Scientist: The target is the IIA component of a cellobiose-specific PTS system from Leuconostoc: MDMNSKYDLTNDAMQIIVWAGDARQLIMTALEKIAQHQFSKTRSLLDEAESLLNNAHKIQSRYMSLEASGTHIPYSVLFNHAQDSLMITMSELNIAKKMSIIMKSEVKNHE

The starting design is a minibinder of 81 residues: SKGFAELIAKVKAAKKEAREKGMTGFAEVFQEIEAYVEKEKAKFEAMEGDDPAKKKALEDEPHRDLADLFQLVLKFFKSSS

Predicted structure:
Amino acid sequence: MDMNSKYDLTNDAMQIIVWAGDARQLIMTALEKIAQHQFSKTRSLLDEAESLLNNAHKIQSRYMSLEASGTHIPYSVLFNHAQDSLMITMSELNIAKKMSIIMKSEVKNHE
Amino acid sequence: SKGFAELIAKVKAAKKEAREKGMTGFAEVFQEIEAYVEKEKAKFEAMEGDDPAKKKALEDEPHRDLADLFQLVLKFFKSSS
């Protein structure tokens, strides 16, 4: 039975890639702002990046739910690449948040 | 795979140096980067036995991204130590 297409692997993968790519650009810009000691701008950029990554993660979560409920999701190289990109970018976000804390502390110690 | 192994070695060395200098915040960050690189290396190694060009293409982007992140953190660490 075809339950109506509940997913589109190609479109969903591309959406994840776009959101992760946009988030990565914001994260790298935030790291540049950390180097310039612009921590308020840093926080704003990282919050926006997190919002984009949350959107991408919702797509991934829907696929996990479909598989858990018995839907067979065929293998897709593009979708696996999208998932890997999402996970690496989420890791980069976590690292950037920690760097902001560390570098903010370092500036105070050198004043 | 040799790219990931080389990156892991560099991150481990930076982590060790940060610990020796008592810079526990940086040591923690390097440890997290190391874990991410190990995870990506394991994913690459699990793709055994198929098209070498395809495996290389799948390796290059995550290696570059993690290497760029490490170099930026390393730059902050060196300027702070």
């Amino acid at each position: 039975m075809d339950m109506n297409s509940k997913y589109d692997l190609t479109n969903d993968a591309m959406q994840i890639i776009v959101w992760a790519g946009d988030a990565r650009q914001l994260i790298m810009t935030a790291l540049e702002k950390i180097a310039q000691h612009q921590f308020s701008k840093t926080r704003s950029l990282l919050d926006e990046a997190e919002s984009l990554l949350n959107n991408a993660h919702k797509i991934q979560s829907r696929y996990m739910s479909l598989e858990a409920s018995g839907t067979h999701i065929p293998y897709s190289v593009l979708f696996n690449h999208a998932q890997d990109s999402l996970m690496i970018t989420m890791s980069e976000l976590n690292i950037a948040k920690k760097m902001s804390i560390i570098m903010k502390s370092e500036v105070k110690n050198h004043e | 795979s040799k790219g990931f192994a080389e990156l892991i070695a560099k991150v481990k060395a930076a982590k060790k140096e940060a610990r020796e200098k008592g810079m526990t915040g940086f040591a923690e960050v390097f440890q997290e980067i190391e874990a991410y690189v190990e995870k990506e290396k394991a994913k690459f190694e699990a793709m055994e036995g198929d098209d070498p060009a395809k495996k290389k293409a799948l390796e290059d982007e995550p290696h570059r991204d993690l290497a760029d992140l490490f170099q930026l953190v390393l730059k902050f660490f060196k300027s702070s130590s």

Where do they meet?

Colleague: The binder's second and third helices lie against a largely helical target surface, where hydrophobic Ile88, Ile95 and Met99 sit among charged Arg24, Asp84 and Lys98. Every structure and outcome here is computed, and none is measured.

Scientist: The first step is p.Phe76Gly. In helix 3, binder Phe76 rests against target Leu31, Ile34, Ala35, Met99 and Met103. Would you expect a looser hold?

Colleague: No, the predicted hold is far tighter, and this becomes the reference, the design that further edits build on. Gly76 only grazes the target, but binder Phe26 gains target Met103, and binder Lys75 gains target Ala35. Removing the ring may let the helices settle better.

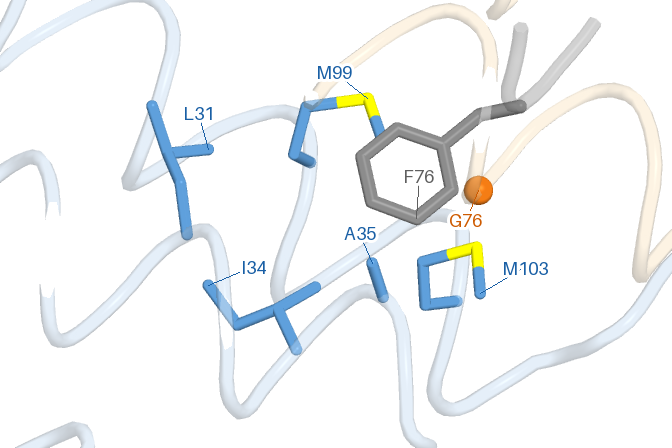
The p.Phe76Gly edit near target Leu31, Ala35, Met99 and Met103, with the old residue gray, the new orange and the target's residues blue. Only one of the repeated predictions is pictured each time, with dashes for its possible hydrogen bonds; only those that persist from model to model count as bonds in the text.

Scientist: In the same helix, binder Leu69 touches target Met28, Glu92 and Ile95. Does p.Leu69Asn enhance binding?

Colleague: No, predicted binding falls sharply, so leucine stays. The binder can no longer be placed reliably. A polar amide is probably costly to bury where leucine fits.

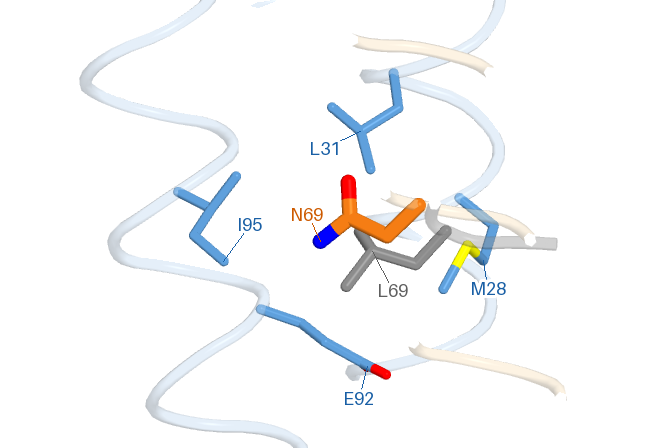
The p.Leu69Asn edit with target Met28, Leu31, Glu92 and Ile95.

Scientist: Binder Asp65, also in helix 3, meets target Arg24 through packing, a salt bridge and a backbone hydrogen bond. Could p.Asp65Tyr boost affinity?

Colleague: No, predicted affinity is much lower, and aspartate stays. Tyrosine still leans on that arginine but loses both polar interactions, and its bulk may add to the cost.

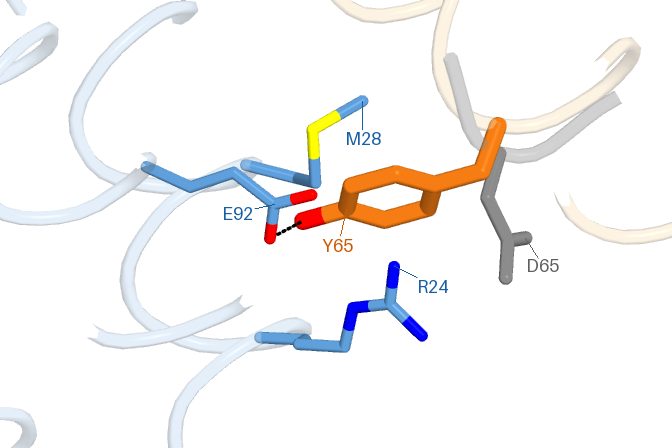
The p.Asp65Tyr edit with target Arg24, Met28 and Glu92.

Scientist: In helix 2, binder Lys43 forms a salt bridge with target Asp84. What's p.Lys43Gln likely to do?

Colleague: Next to nothing, by prediction, so the reference stands. Glutamine finds no lasting partner, which suggests this bridge contributes little.

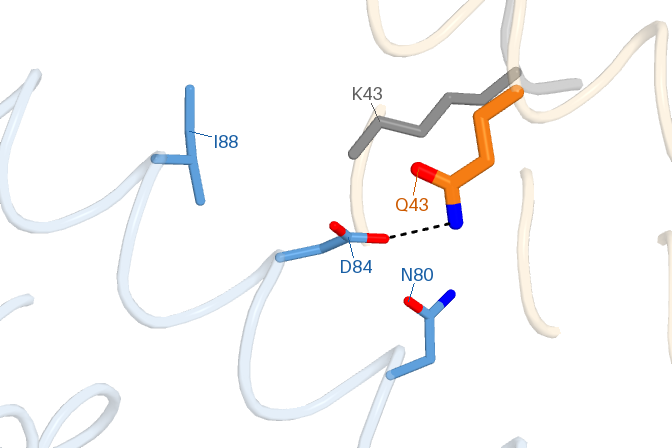
The p.Lys43Gln edit with target Asn80, Asp84 and Ile88.

Scientist: Binder Glu32, in helix 2, lies against target Lys98 and pairs with its charge. Would p.Glu32Asp loosen the hold?

Colleague: No, the modelled hold tightens, and the edit is kept. Asp32 retains the salt bridge, while binder Val29, Ile33 and Tyr36 come against target Ile95. The shorter acid may draw the helix closer.

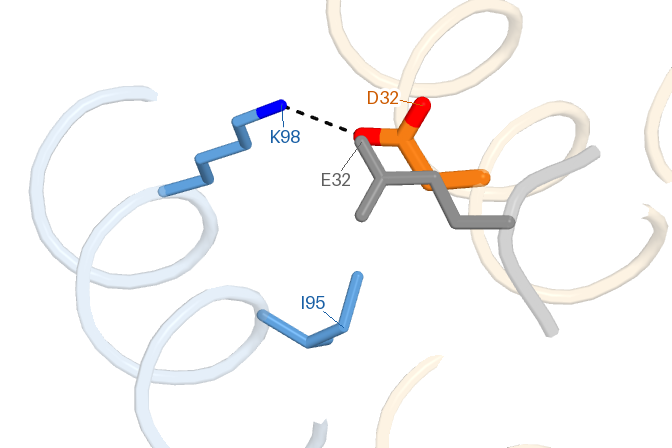
The p.Glu32Asp edit with target Ile95 and Lys98.

Scientist: Binder Pro62, in helix 3, just brushes target Ile88. Does p.Pro62Val enhance binding?

Colleague: Yes, predicted binding improves, giving a new reference. Valine sits against that isoleucine, binder Val29 reaches target Lys98, and binder Lys39 reaches target Met87, although binder Glu40 nears the like charge of target Asp84. Valine plausibly helps through hydrophobic contact and by supplying the backbone NH that proline lacks.

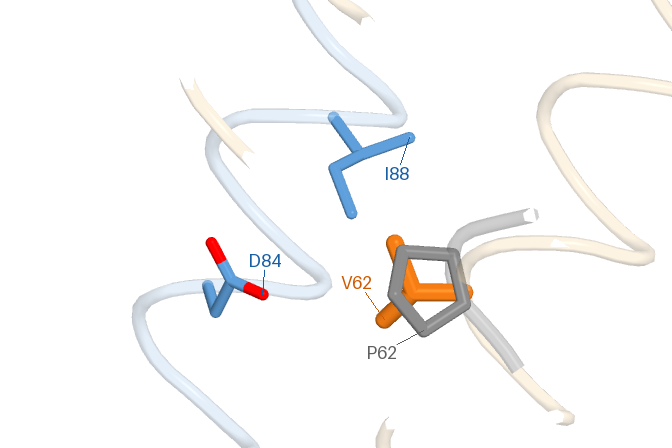
The p.Pro62Val edit with target Asp84 and Ile88.

Scientist: Back at binder Asp65, still bridged to target Arg24, could p.Asp65Glu boost affinity?

Colleague: No, it is predicted to reduce it, so aspartate remains. Glutamate keeps the packing and backbone hydrogen bond but loses the salt bridge. Its extra length may misplace the charge, at a cost in this design.

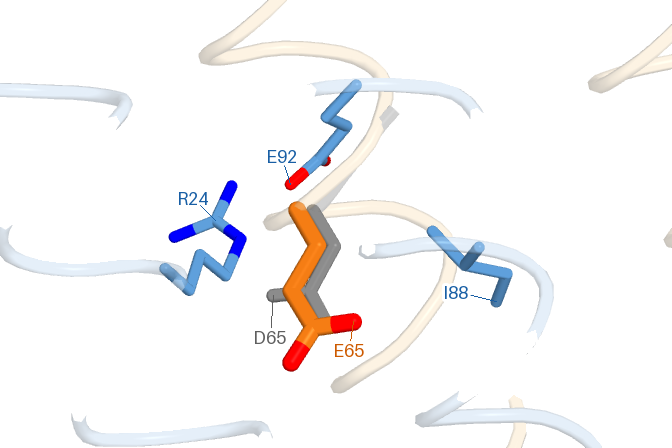
The p.Asp65Glu edit with target Arg24, Ile88 and Glu92.

Scientist: Binder Lys75, in helix 3, touches target Ala35. What's p.Lys75Leu likely to do?

Colleague: Computed binding stays about level, and lysine remains. Leucine touches the same alanine, so either hydrocarbon chain seems adequate.

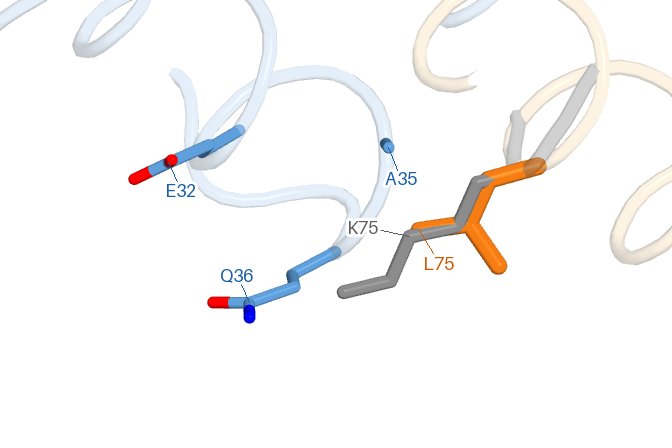
The p.Lys75Leu edit with target Glu32, Ala35 and Gln36.

Scientist: Binder Glu40, in helix 2, rests on target Ile88, close to the target's negative Asp84. Would you expect p.Glu40Asn to loosen the hold?

Colleague: Yes, the predicted hold is far looser, and the edit is dropped. Asparagine has no stable contact, the binder shifts, and its Lys39, Lys43 and Ser79 lose contacts with target Met87, Asp84 and His37, respectively. Glutamate's packing apparently outweighs any repulsion.

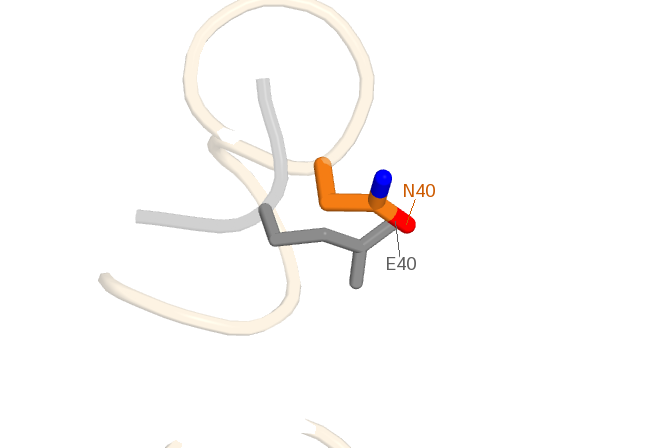
The p.Glu40Asn edit, with the old binder overlaid on the new pose.

Scientist: Binder Gly76 skims target Ala35, Met99 and Met103. Does p.Gly76Val enhance binding?

Colleague: No, modelled binding drops steeply, so glycine stays. Valine contacts those residues, but binder Phe26, Ser79 and Ser80 lose target Met103, His37 and Glu106, respectively. Like phenylalanine, it may act as a wedge.

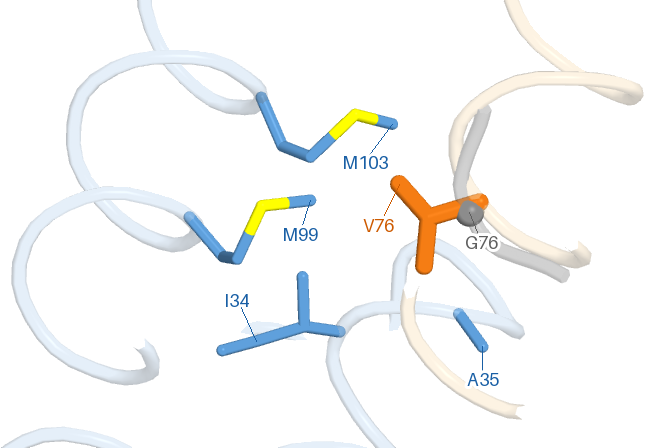
The p.Gly76Val edit with target Ile34, Ala35, Met99 and Met103.

Scientist: Returning to binder Glu40, beside target Ile88 and Asp84, could p.Glu40Asp boost affinity?

Colleague: No, expected affinity falls, and glutamate stays. Aspartate keeps the isoleucine contact and avoids the nearby acid, but binder Lys39 loses target Met87. Since both shorter residues fare worse, reach seems to matter.

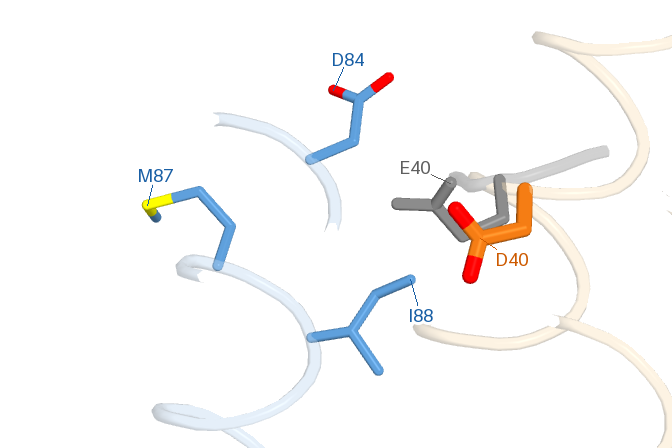
The p.Glu40Asp edit with target Asp84, Met87 and Ile88.

Scientist: Binder Phe26, in helix 2, nestles against target Met99, Ile102 and Met103. What's p.Phe26Asn likely to do?

Colleague: Greatly diminish predicted binding, so the reference stands. No dependable arrangement of the complex emerges. A small polar group presumably cannot cover that greasy patch.

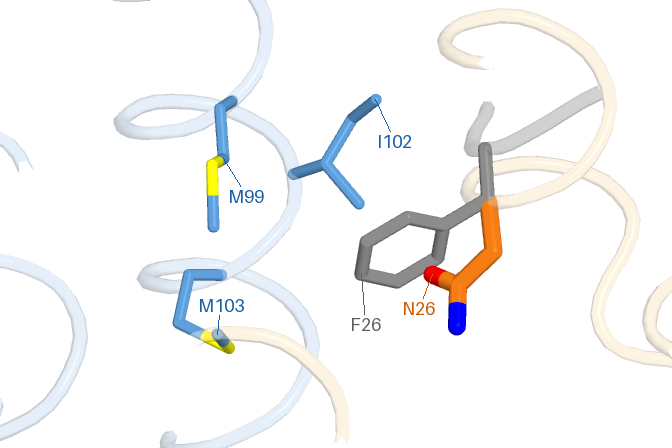
The p.Phe26Asn edit with target Met99, Ile102 and Met103.

Scientist: Near the end of helix 3, binder Ser80 touches target Glu106. Would p.Ser80Thr loosen the hold?

Colleague: No, the computed hold is essentially unchanged, and serine stays. Threonine keeps that contact and adds target Met103, perhaps too peripherally to matter.

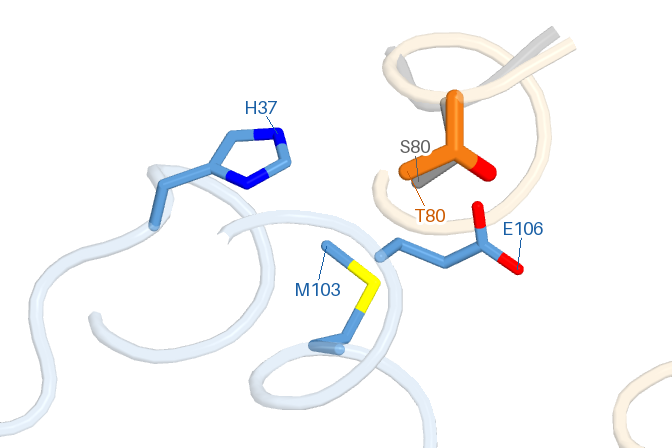
The p.Ser80Thr edit with target His37, Met103 and Glu106.

Scientist: Binder Tyr36, in helix 2, lies on target Ser91 and Ile95. Does p.Tyr36Leu enhance binding?

Colleague: Yes, predicted binding strengthens, and this becomes the reference. Leucine keeps target Ser91 and trades Ile95 for Met87 and Ile88, while binder Val29 gains target Met99. A compact aliphatic side chain may suit this surface better.

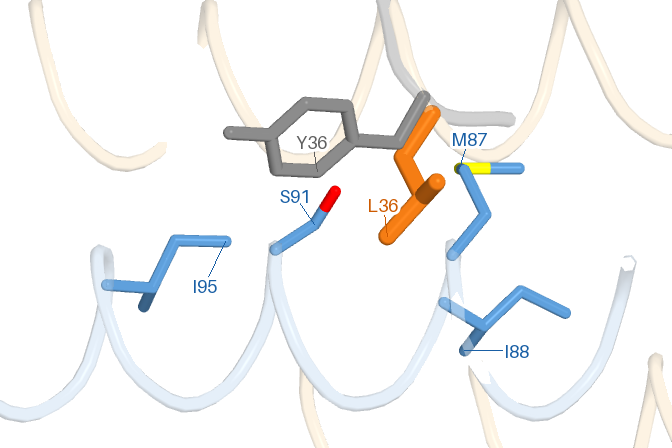
The p.Tyr36Leu edit with target Met87, Ile88, Ser91 and Ile95.

Scientist: Binder Leu69 now touches target Glu92 and Ile95. Could p.Leu69Arg boost affinity?

Colleague: No, modelled affinity is far lower, so leucine stays. Arginine bridges to target Glu92 and touches Met28, but leaves Ile95 and approaches the positive Arg24. Binder Glu61 and Asp65 lose their hydrogen bonds, and binder Lys75 its bridge to target Glu32. As with asparagine, the position appears to need a hydrophobic residue.

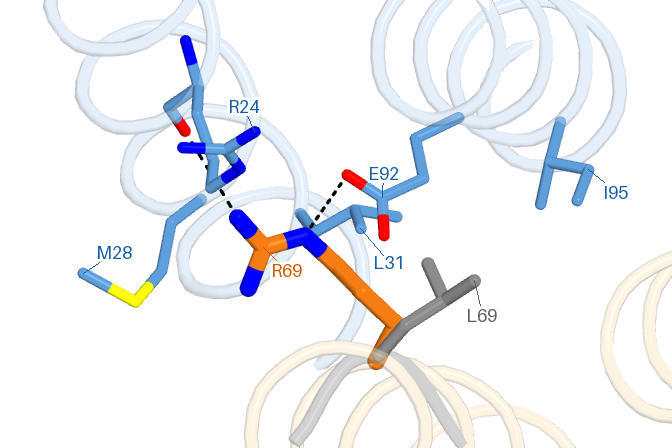
The p.Leu69Arg edit with target Arg24, Met28, Glu92 and Ile95.

Scientist: Binder Asp65 still pairs with target Arg24. What's p.Asp65Glu likely to do on this reference?

Colleague: This time predicted binding is about the same, and aspartate is retained. The salt bridge disappears again, along with binder Glu61's hydrogen bond to target His81. The contacts don't explain the milder result, but the bridge's value may depend on context.

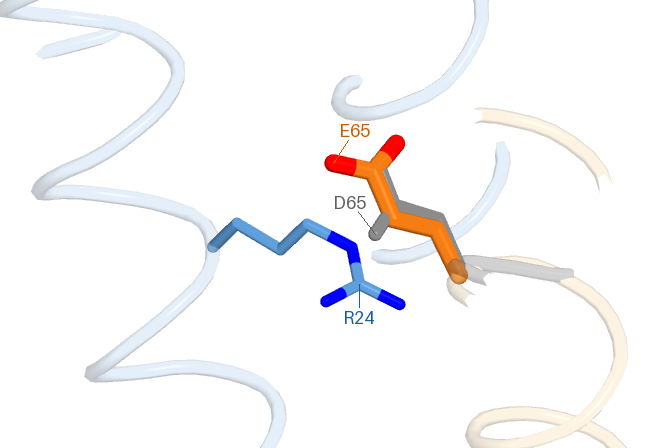
The p.Asp65Glu edit with target Arg24.

Scientist: Binder Val29, in helix 2, contacts target Lys98 and Met99. Would p.Val29Leu loosen the hold?

Colleague: No, the predicted hold is much the same, so valine stays. Leucine adds target Ile95 and Ile102, but binder Phe26 loses target Met99, and the changes may cancel.

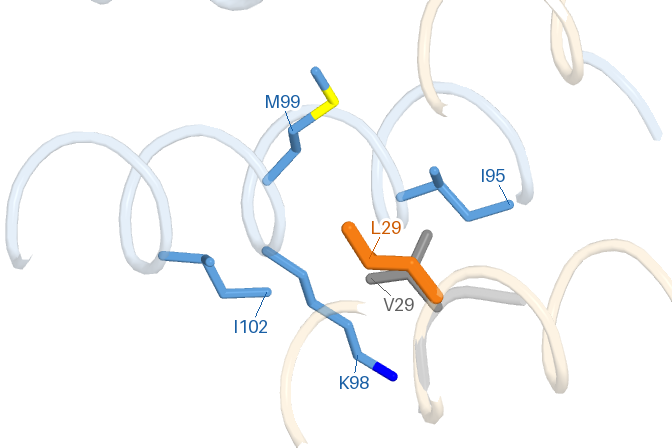
The p.Val29Leu edit with target Ile95, Lys98, Met99 and Ile102.

Scientist: Which design ranks highest overall?

Colleague: The one carrying p.Phe76Gly, p.Glu32Asp, p.Pro62Val and p.Tyr36Leu. It is predicted to bind far better than the start, with a confidently modelled interface. Its sequence is: SKGFAELIAKVKAAKKEAREKGMTGFAEVFQDIEALVEKEKAKFEAMEGDDPAKKKALEDEVHRDLADLFQLVLKGFKSSS

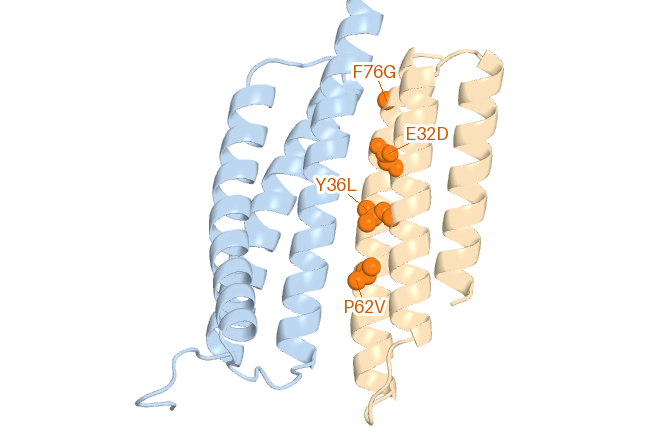
The final complex, with the target pale blue, the binder pale orange and side chains that differ from the start as orange spheres.

Scientist: So what does this target want from a binder?

Colleague: The predictions favor hydrophobic side chains along its helices: binder Phe26 on target Met99, Ile102 and Met103, binder Leu69 on target Ile95, and binder Leu36 and Val62 around target Ile88. They favor glycine at binder position 76, where room seems more useful than contact.

Among the binder's acids, they prefer short Asp32 opposite target Lys98 and longer Glu40 against target Ile88. Binder Asp65 is the safest partner for target Arg24, with glutamate tolerated in only one setting. Binder positions 29, 43, 75 and 80 accept the substitutions tried, without gain. On the binder, the predictions argue against polar replacements at 26 or 69, bulk at 76, tyrosine at 65 and a shorter side chain at 40.